# Design review: a minibinder against a Spartinivicinus MarR-type protein

The target is an HTH marR-type domain-containing protein from Spartinivicinus.

Target sequence: MSDLKTDSLTSALQVFRDIDPSLTIDQLIVLLTLGKEGPLRSADIKQKLNLSHHNFADVIEPLFNGHTIRKQSNASFIESGTYADDHRQRVVYVNDDGMKVLKTALSHLS

Starting binder: MQKIYVEIPKEDEKELLELLKKIEGQEDIAEVLESGDFDFYEQYINGVGTQLAIENGKLYFYLSIQPKNEDNELLQKLYKFLEKIKKRLQ

Predicted starting complex, target first:
Amino acid sequence: MSDLKTDSLTSALQVFRDIDPSLTIDQLIVLLTLGKEGPLRSADIKQKLNLSHHNFADVIEPLFNGHTIRKQSNASFIESGTYADDHRQRVVYVNDDGMKVLKTALSHLS
Amino acid sequence: MQKIYVEIPKEDEKELLELLKKIEGQEDIAEVLESGDFDFYEQYINGVGTQLAIENGKLYFYLSIQPKNEDNELLQKLYKFLEKIKKRLQ
């Protein structure tokens, strides 16, 4: 039996790399956190990662655009919305495309 | 893509608010700024990222503009306003 789940983790990480090799560890943690916990406010995500305000923008914005700054970005992994009647309480959540990627990657871990 | 992050001095807050109120999609962040009741607020709508943050008692504003929005005159006016503040503070 394997003493470490190294091959499984490597396979899961390769799913993310095949989608976008420029994904950072912080971006993966954001995706995994949102996939597990569901919708969260941006401030709560920022606090969980202990990021400065500027660094947080660099982490989260590519997830909305699929890591491209070109006009024709193909996909986003997260979306924002309001789940309460207070528009000042915006939340971020993993969209359907992001969930497909997460499920594919996580399928390697069991 | 255009990105800028800058401290907003007190004397510039009113012009920032007036610019935000004119920009489609930025009405909510303008309301948050006007309320003064925030430590951190962030939105990303239609390829425009904006952020209000309080750090050490100072107000900071972040703006990002994706290429599809770079020809928007009001967004460019906001960007140039922020650039002018950033140059003045350097």
């Amino acid at each position: 039996m394997s003493d470490l789940k190294t091959d499984s983790l490597t396979s899961a990480l390769q799913v993310f790399r095949d989608i976008d090799p420029s994904l950072t560890i912080d971006q993966l943690i954001v995706l995994l956190t949102l996939g597990k916990e569901g919708p969260l406010r941006s401030a709560d995500i920022k606090q969980k990662l202990n990021l400065s305000h500027h660094n947080f923008a660099d982490v989260i914005e590519p997830l909305f655009n699929g890591h491209t700054i070109r006009k024709q970005s193909n996909a986003s992994f997260i979306e924002s919305g309001t789940y309460a009647d207070d528009h000042r309480q915006r939340v971020v959540y993993v969209n359907d495309d992001g969930m497909k990627v997460l499920k594919t990657a996580l399928s390697h871990l069991s | 893509m255009q990105k800028i992050y800058v401290e907003i001095p007190k004397e510039d807050e009113k012009e920032l608010l007036e610019l935000l109120k004119k920009i489609e999609g930025q009405e909510d962040i303008a309301e948050v700024l006007e309320s003064g009741d925030f430590d951190f607020y962030e939105q990303y709508i239609n390829g425009v990222g904006t952020q209000l943050a309080i750090e050490n008692g100072k107000l900071y504003f972040y703006l990002s503009i994706q290429p599809k929005n770079e020809d928007n005159e009001l967004l460019q006016k906001l960007y140039k306003f922020l650039e002018k503040i950033k140059k003045r503070l350097q």

All structures and outcomes here were predicted computationally; none was measured.

## Trial 1

S35T, F40Y, E42M and E55I together weakened predicted binding, so the starting design remained the parent. The binder's Phe40 had nestled among target Ser42, Ala43, Lys46, His53 and Phe56, while its Glu42 and Glu55 hydrogen-bonded to target Ser42 and His53, respectively. The variant could not be placed reliably, and no single substitution can be blamed.

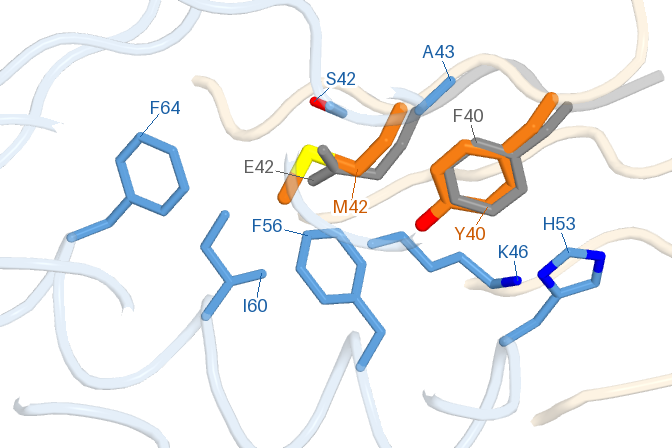
F40Y and E42M near target Ser42, His53 and Phe56, with old side chains gray, new ones orange and target residues blue. The close-ups each come from a single predicted structure, whose polar contacts are dashed; the discussion ignores those that don't recur across predictions.

## Trial 2

I45V left predicted binding about the same and was not kept. Neither side chain at this position in the binder's second strand touched the target consistently. Binder Tyr41 lost its packing against target Arg90 at no evident cost.

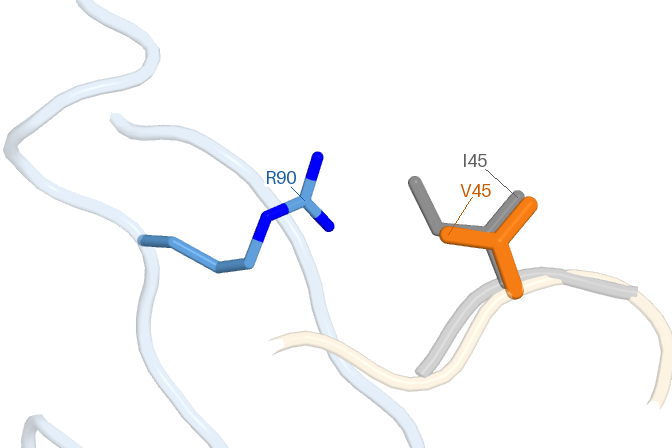
I45V with target Arg90.

## Trial 3

Y5L scored below the parent. In the binder's first strand, tyrosine had lain against target His53 and His54, but leucine reached only His54. Binder Gln51 also lost its packing against His53 and its hydrogen bond to that residue's backbone. A looser hold on His53 probably explains the decline.

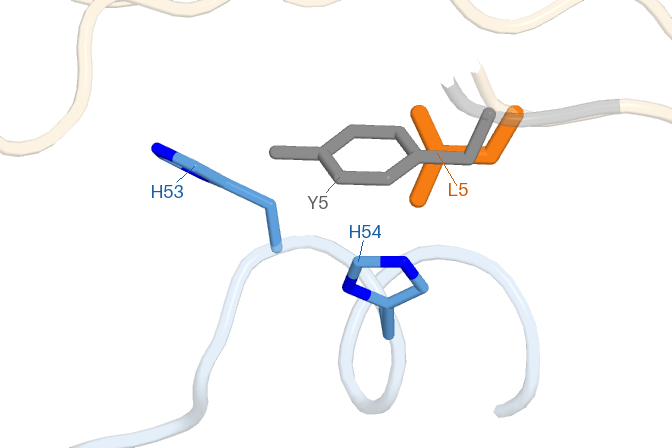
Y5L beside target His53 and His54.

## Trial 4

With D28T, E31K, I45M and E55Y, the modelled interface deteriorated sharply. Asp28 and Glu31 in the binder's second helix had engaged target His87, and Glu55 in its third strand had engaged target His53. Removing these acidic groups may have mattered, but no dependable complex emerged to show how.

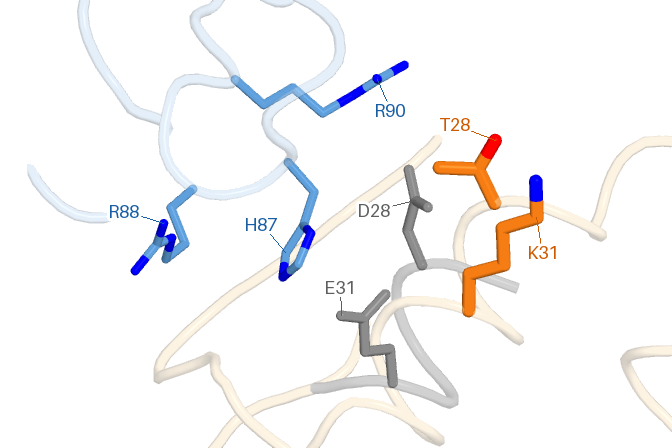
D28T and E31K near target His87, Arg88 and Arg90.

## Trial 5

E42Y made predicted binding much stronger, and this variant became the parent. The glutamate, in the binder's second strand, had contacted only target Ser42. Tyrosine made a backbone hydrogen bond to Ser42, settled against target Phe56, Ala57, Ile60 and Glu61, and hydrogen-bonded to Glu61. Its ring likely covers a largely nonpolar patch that a carboxylate suits poorly, while its hydroxyl can pair with the acid alongside. Elsewhere, binder Tyr41 gained a hydrogen bond to target Arg90, although some packing on target Arg88 and His53 was lost.

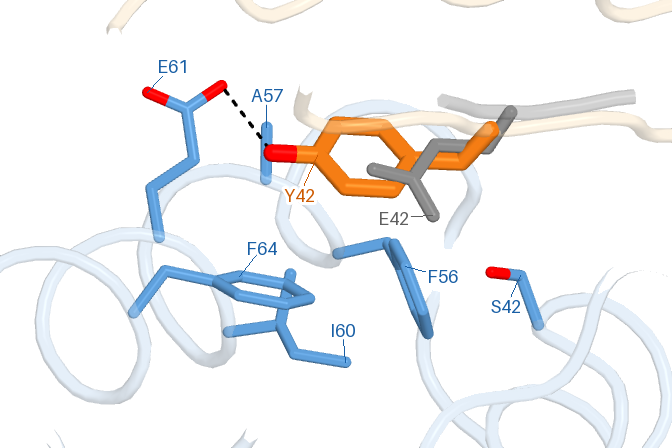
E42Y among target Ser42, Phe56, Ala57, Ile60 and Glu61.

## Trial 6

Y42K was predicted to be very harmful. The binder no longer had a well-defined position on the target. A flexible, charged lysine presumably could not replace the ring against target Phe56 and Ile60, even with acidic Glu61 nearby.

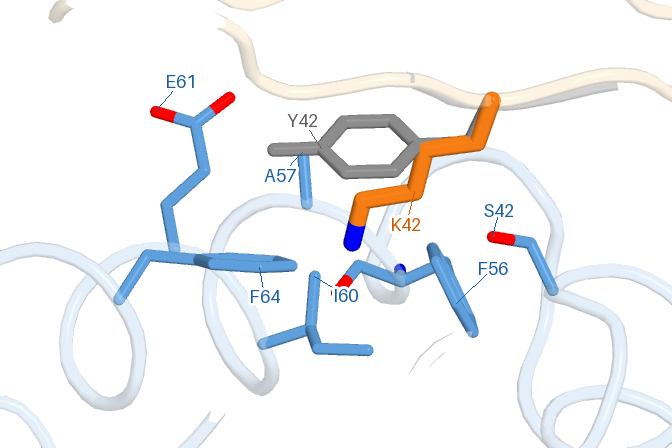
Y42K laid onto the parent's pose, with target Phe56, Ile60 and Glu61.

## Trial 7

P67A scored level with the parent and was not adopted. Neither proline nor alanine in this binder loop made lasting contact with the target, consistent with the neutral result.

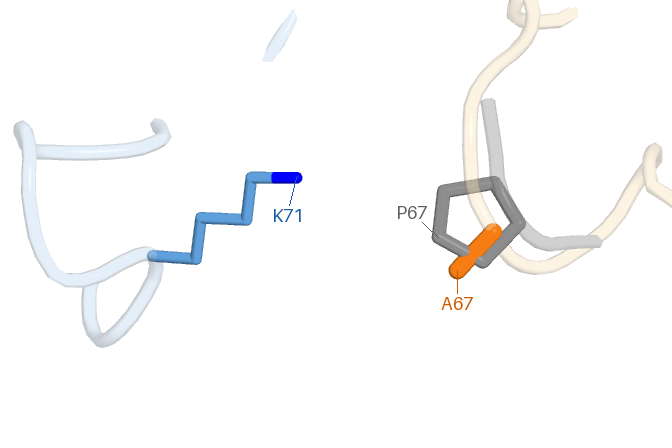
P67A with target Lys71.

## Trial 8

Predicted binding was far weaker after K3H, F40Y, Y41I and Y42R. The set replaced binder Lys3, which had a salt bridge to target Asp58, and a stretch of the second strand that met target Phe56, Ile60 and Arg90. The new contacts were too uncertain to read. Losing binder Tyr42 is a plausible cause, given trial 6, but was not isolated here.

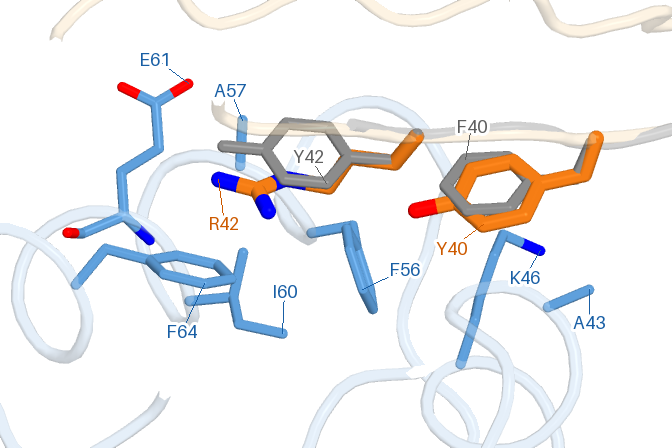
Y42R and F40Y laid onto the parent's pose, near target Lys46, Phe56 and Glu61.

## Trial 9

K3R was predicted to be harmless, but did not displace the parent. Arginine formed the same salt bridge to target Asp58 as lysine, suggesting that either positive side chain serves.

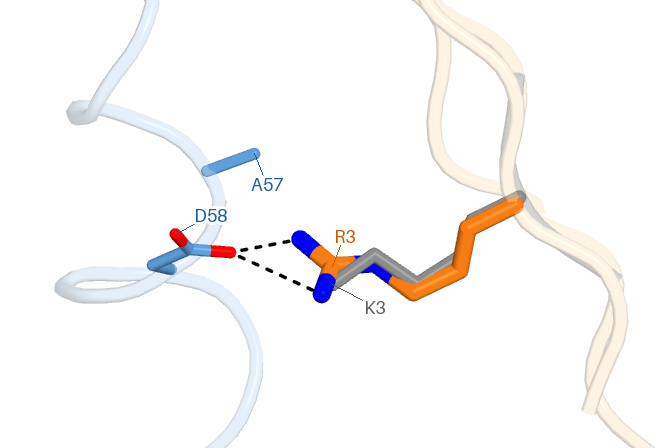
K3R beside target Ala57 and Asp58.

## Trial 10

F40L, Y44H, E55H and Y62S scored far below the parent. Binder Leu40 kept most of phenylalanine's neighbors but lost target His53, which binder His55 only grazed. Binder His44 bonded to target Glu61 but gave up Asn65, and binder Ser62 lost tyrosine's packing and hydrogen bond with Glu61. Binder Tyr42 also lost its backbone bond to target Ser42. Shrinking several aromatic residues at once probably cost more than the new contacts elsewhere repaid.

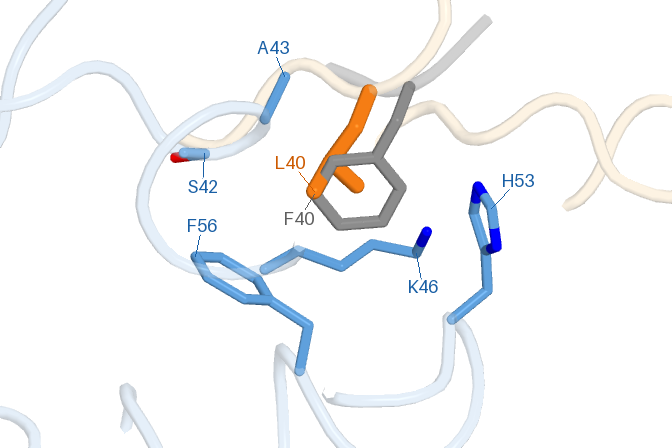
F40L among target Ser42, Ala43, Lys46, His53 and Phe56.

## Trial 11

The modelled interface deteriorated with V32A, Y41F, Y44F and Q51S. Binder Phe44 preserved the packing on target Glu61, Phe64 and Asn65, but not the hydrogen bond to Asn65. Binder positions 41 and 51 lost their bonds to target Arg90 and the His53 backbone, respectively. These polar contacts may matter collectively, though their shares cannot be separated.

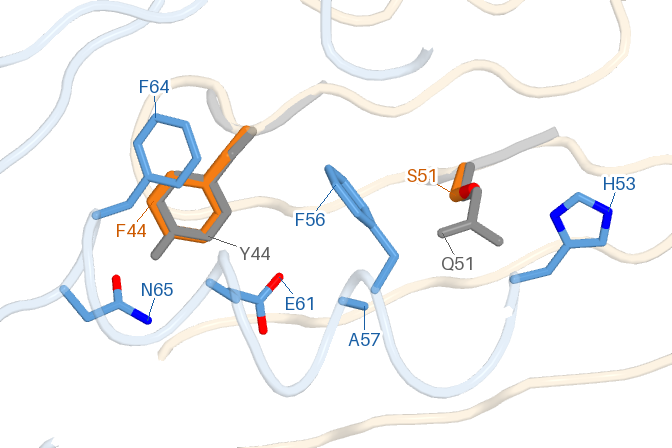
Y44F and Q51S near target His53, Glu61, Phe64 and Asn65.

## Trial 12

E31Q, Y42M, I45M and E55D greatly weakened predicted binding. No trustworthy arrangement of the complex resulted. Methionine is nonpolar but lacks the ring and hydroxyl that binder Tyr42 presented to target Phe56, Ile60 and Glu61. The changes facing target His87 and His53 may also have contributed.

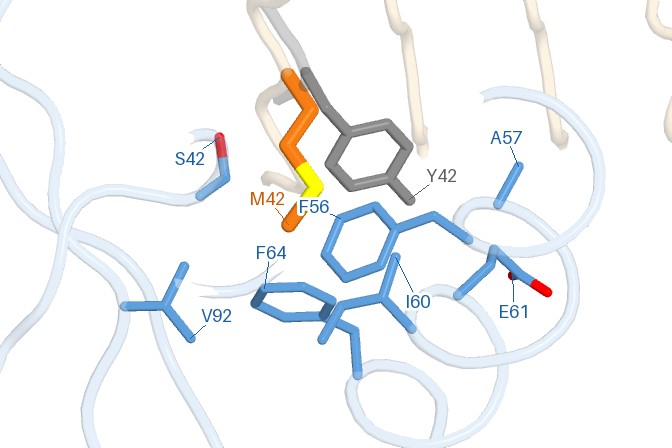
Y42M with target Phe56, Ile60, Glu61 and Val92.

## Trial 13

G49Y scored far below the parent. Glycine in the binder's third strand had only brushed target Glu61, whereas tyrosine pressed against Ala57, Ile60 and Glu61. Binder Tyr42 already used that surface, and it lost its Ala57 contact and its hydrogen bonds to target Ser42 and Glu61. The added ring apparently crowded a better-placed one, outweighing the contacts gained.

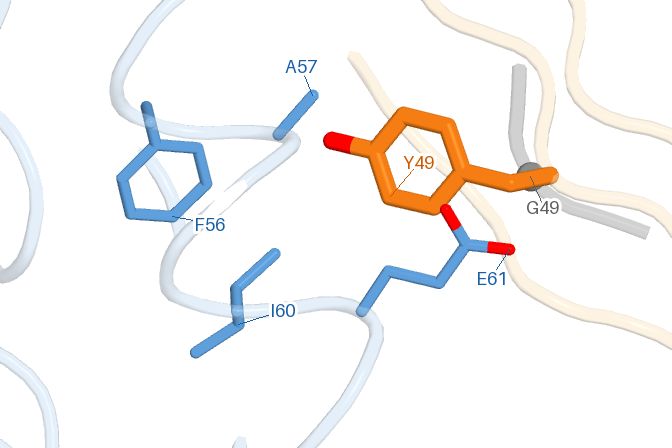
G49Y beside target Phe56, Ala57, Ile60 and Glu61.

## Trial 14

Together, E31G, G49E, Y60F and P67F were predicted to be very harmful. Binder Glu49 put a negative charge beside target Glu61, and binder Tyr42 lost its hold on that residue. Binder Gly31 and Phe60 let go of target His87 and His53, respectively, and the salt bridge to target Asp58 disappeared. Charge repulsion is one likely contributor among several.

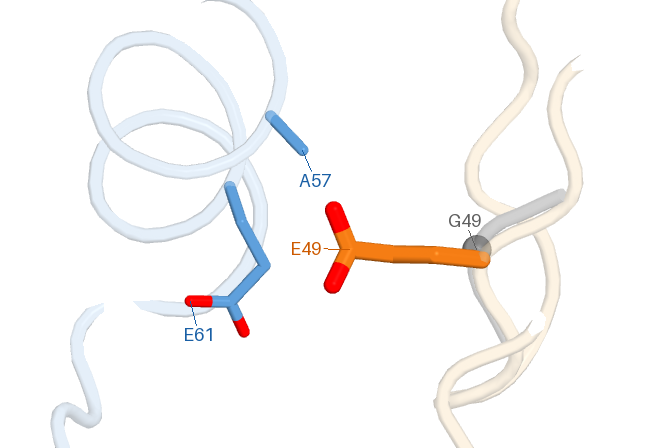
G49E beside target Ala57 and Glu61.

## Trial 15

D28E made little difference to predicted binding, and the parent stayed. Both acids rested against target His87 and formed a salt bridge with Arg90, so the extra length seemed tolerable. Binder Tyr41 lost its hydrogen bond to Arg90, suggesting that this bond is dispensable.

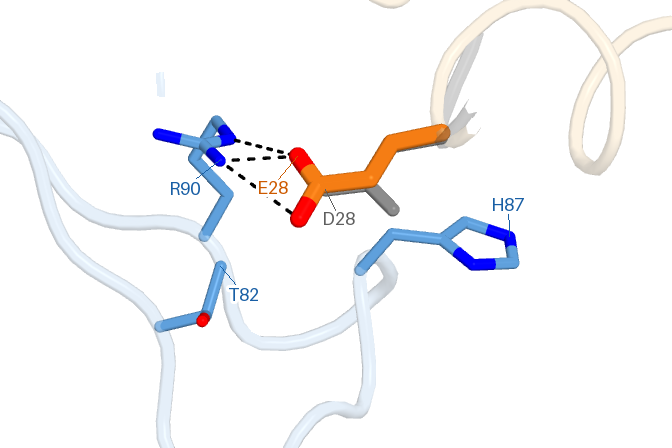
D28E near target Thr82, His87 and Arg90.

## Trial 16

Y5E, E31R, Y42W and Y44N scored about the same as the parent and were not carried forward. Binder Trp42 kept the backbone bond to target Ser42 and extended its packing to Phe64 and Val92, though without hydrogen-bonding to Glu61. Binder Glu5 bonded to target His53 and His54, and binder Arg31 still held target His87. Binder Asn44 retained only target Phe64. Gains and losses may have cancelled.

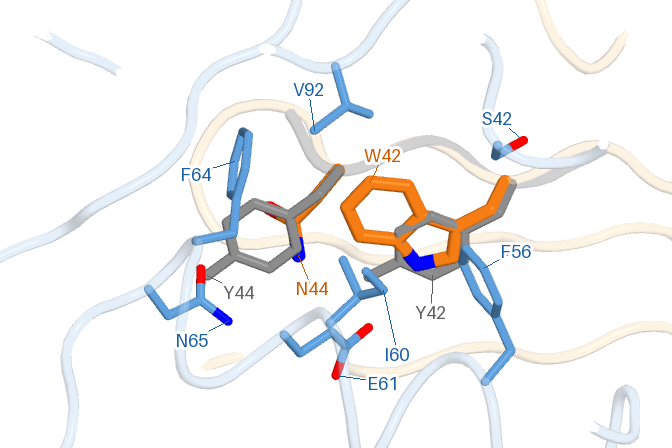
Y42W and Y44N among target Phe56, Ile60, Phe64, Asn65 and Val92.

## Trial 17

With K3R, D28S, Q43D and Q66Y, the modelled interface improved, and all four were kept. Binder Arg3 maintained the salt bridge to target Asp58. Binder Ser28 hydrogen-bonded to the backbone of target His87, while binder Asp43 took over the salt bridge to target Arg90 from position 28.

In a binder loop, Gln66 had scarcely reached target Asn65; tyrosine lay against Asn65 and Glu61 and hydrogen-bonded to the latter. Binder Tyr44 gained a backbone bond to target Ser80, and binder Tyr41 lost its bond to Arg90. Since K3R alone was neutral, the benefit probably involved the other substitutions, none of which was isolated.

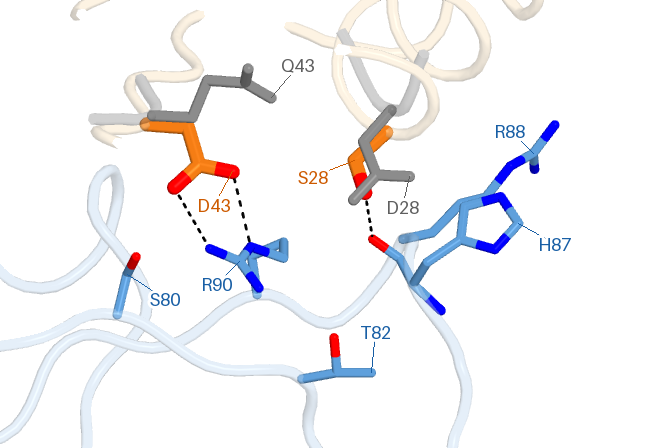
D28S and Q43D near target Ser80, His87 and Arg90.

## The final design

The best design came from trial 17. It carried K3R, D28S, E42Y, Q43D and Q66Y, and its predicted binding was much stronger than the starting design's, with a confidently modelled interface.

Final binder: MQRIYVEIPKEDEKELLELLKKIEGQESIAEVLESGDFDFYYDYINGVGTQLAIENGKLYFYLSIYPKNEDNELLQKLYKFLEKIKKRLQ

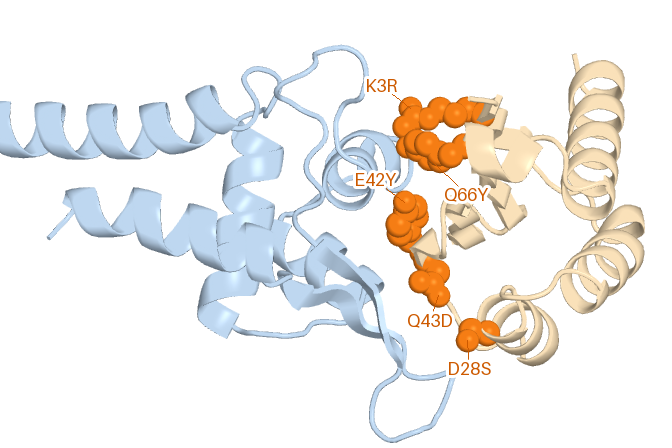
The final complex, with the target pale blue, the binder pale orange and side chains that differ from the start as orange spheres.

## What this target wants

Above all, the predictions favor a large aromatic residue at binder position 42, against target Phe56, Ile60 and Glu61. Tyrosine has the clearest support, and tryptophan was tolerated in combination. Lysine was very harmful, as were sets containing methionine or arginine there. Position 49 appears best left as glycine, without bulk to crowd this ring or negative charge to oppose target Glu61.

Around that core, the predictions favor keeping binder Phe40 against target His53 and Phe56, and hydroxyl-bearing binder residues (Tyr44, Tyr62, Ser64 and Tyr66) around target Glu61 and Asn65. This advice rests on modelled contacts and combined substitutions. Target His53 appears to need partners too, including binder Tyr5, Gln51, Glu55 and Tyr60; leucine at position 5 lost that contact and weakened predicted binding.

At the edges, the models favor lysine or arginine at binder position 3 for target Asp58, an acid at binder position 28 or 43 for target Arg90, and a hydrogen-bonding side chain at binder position 31 for target His87. They disfavor stripping several rings or hydroxyls at once, and adding contacts at the expense of binder Tyr42.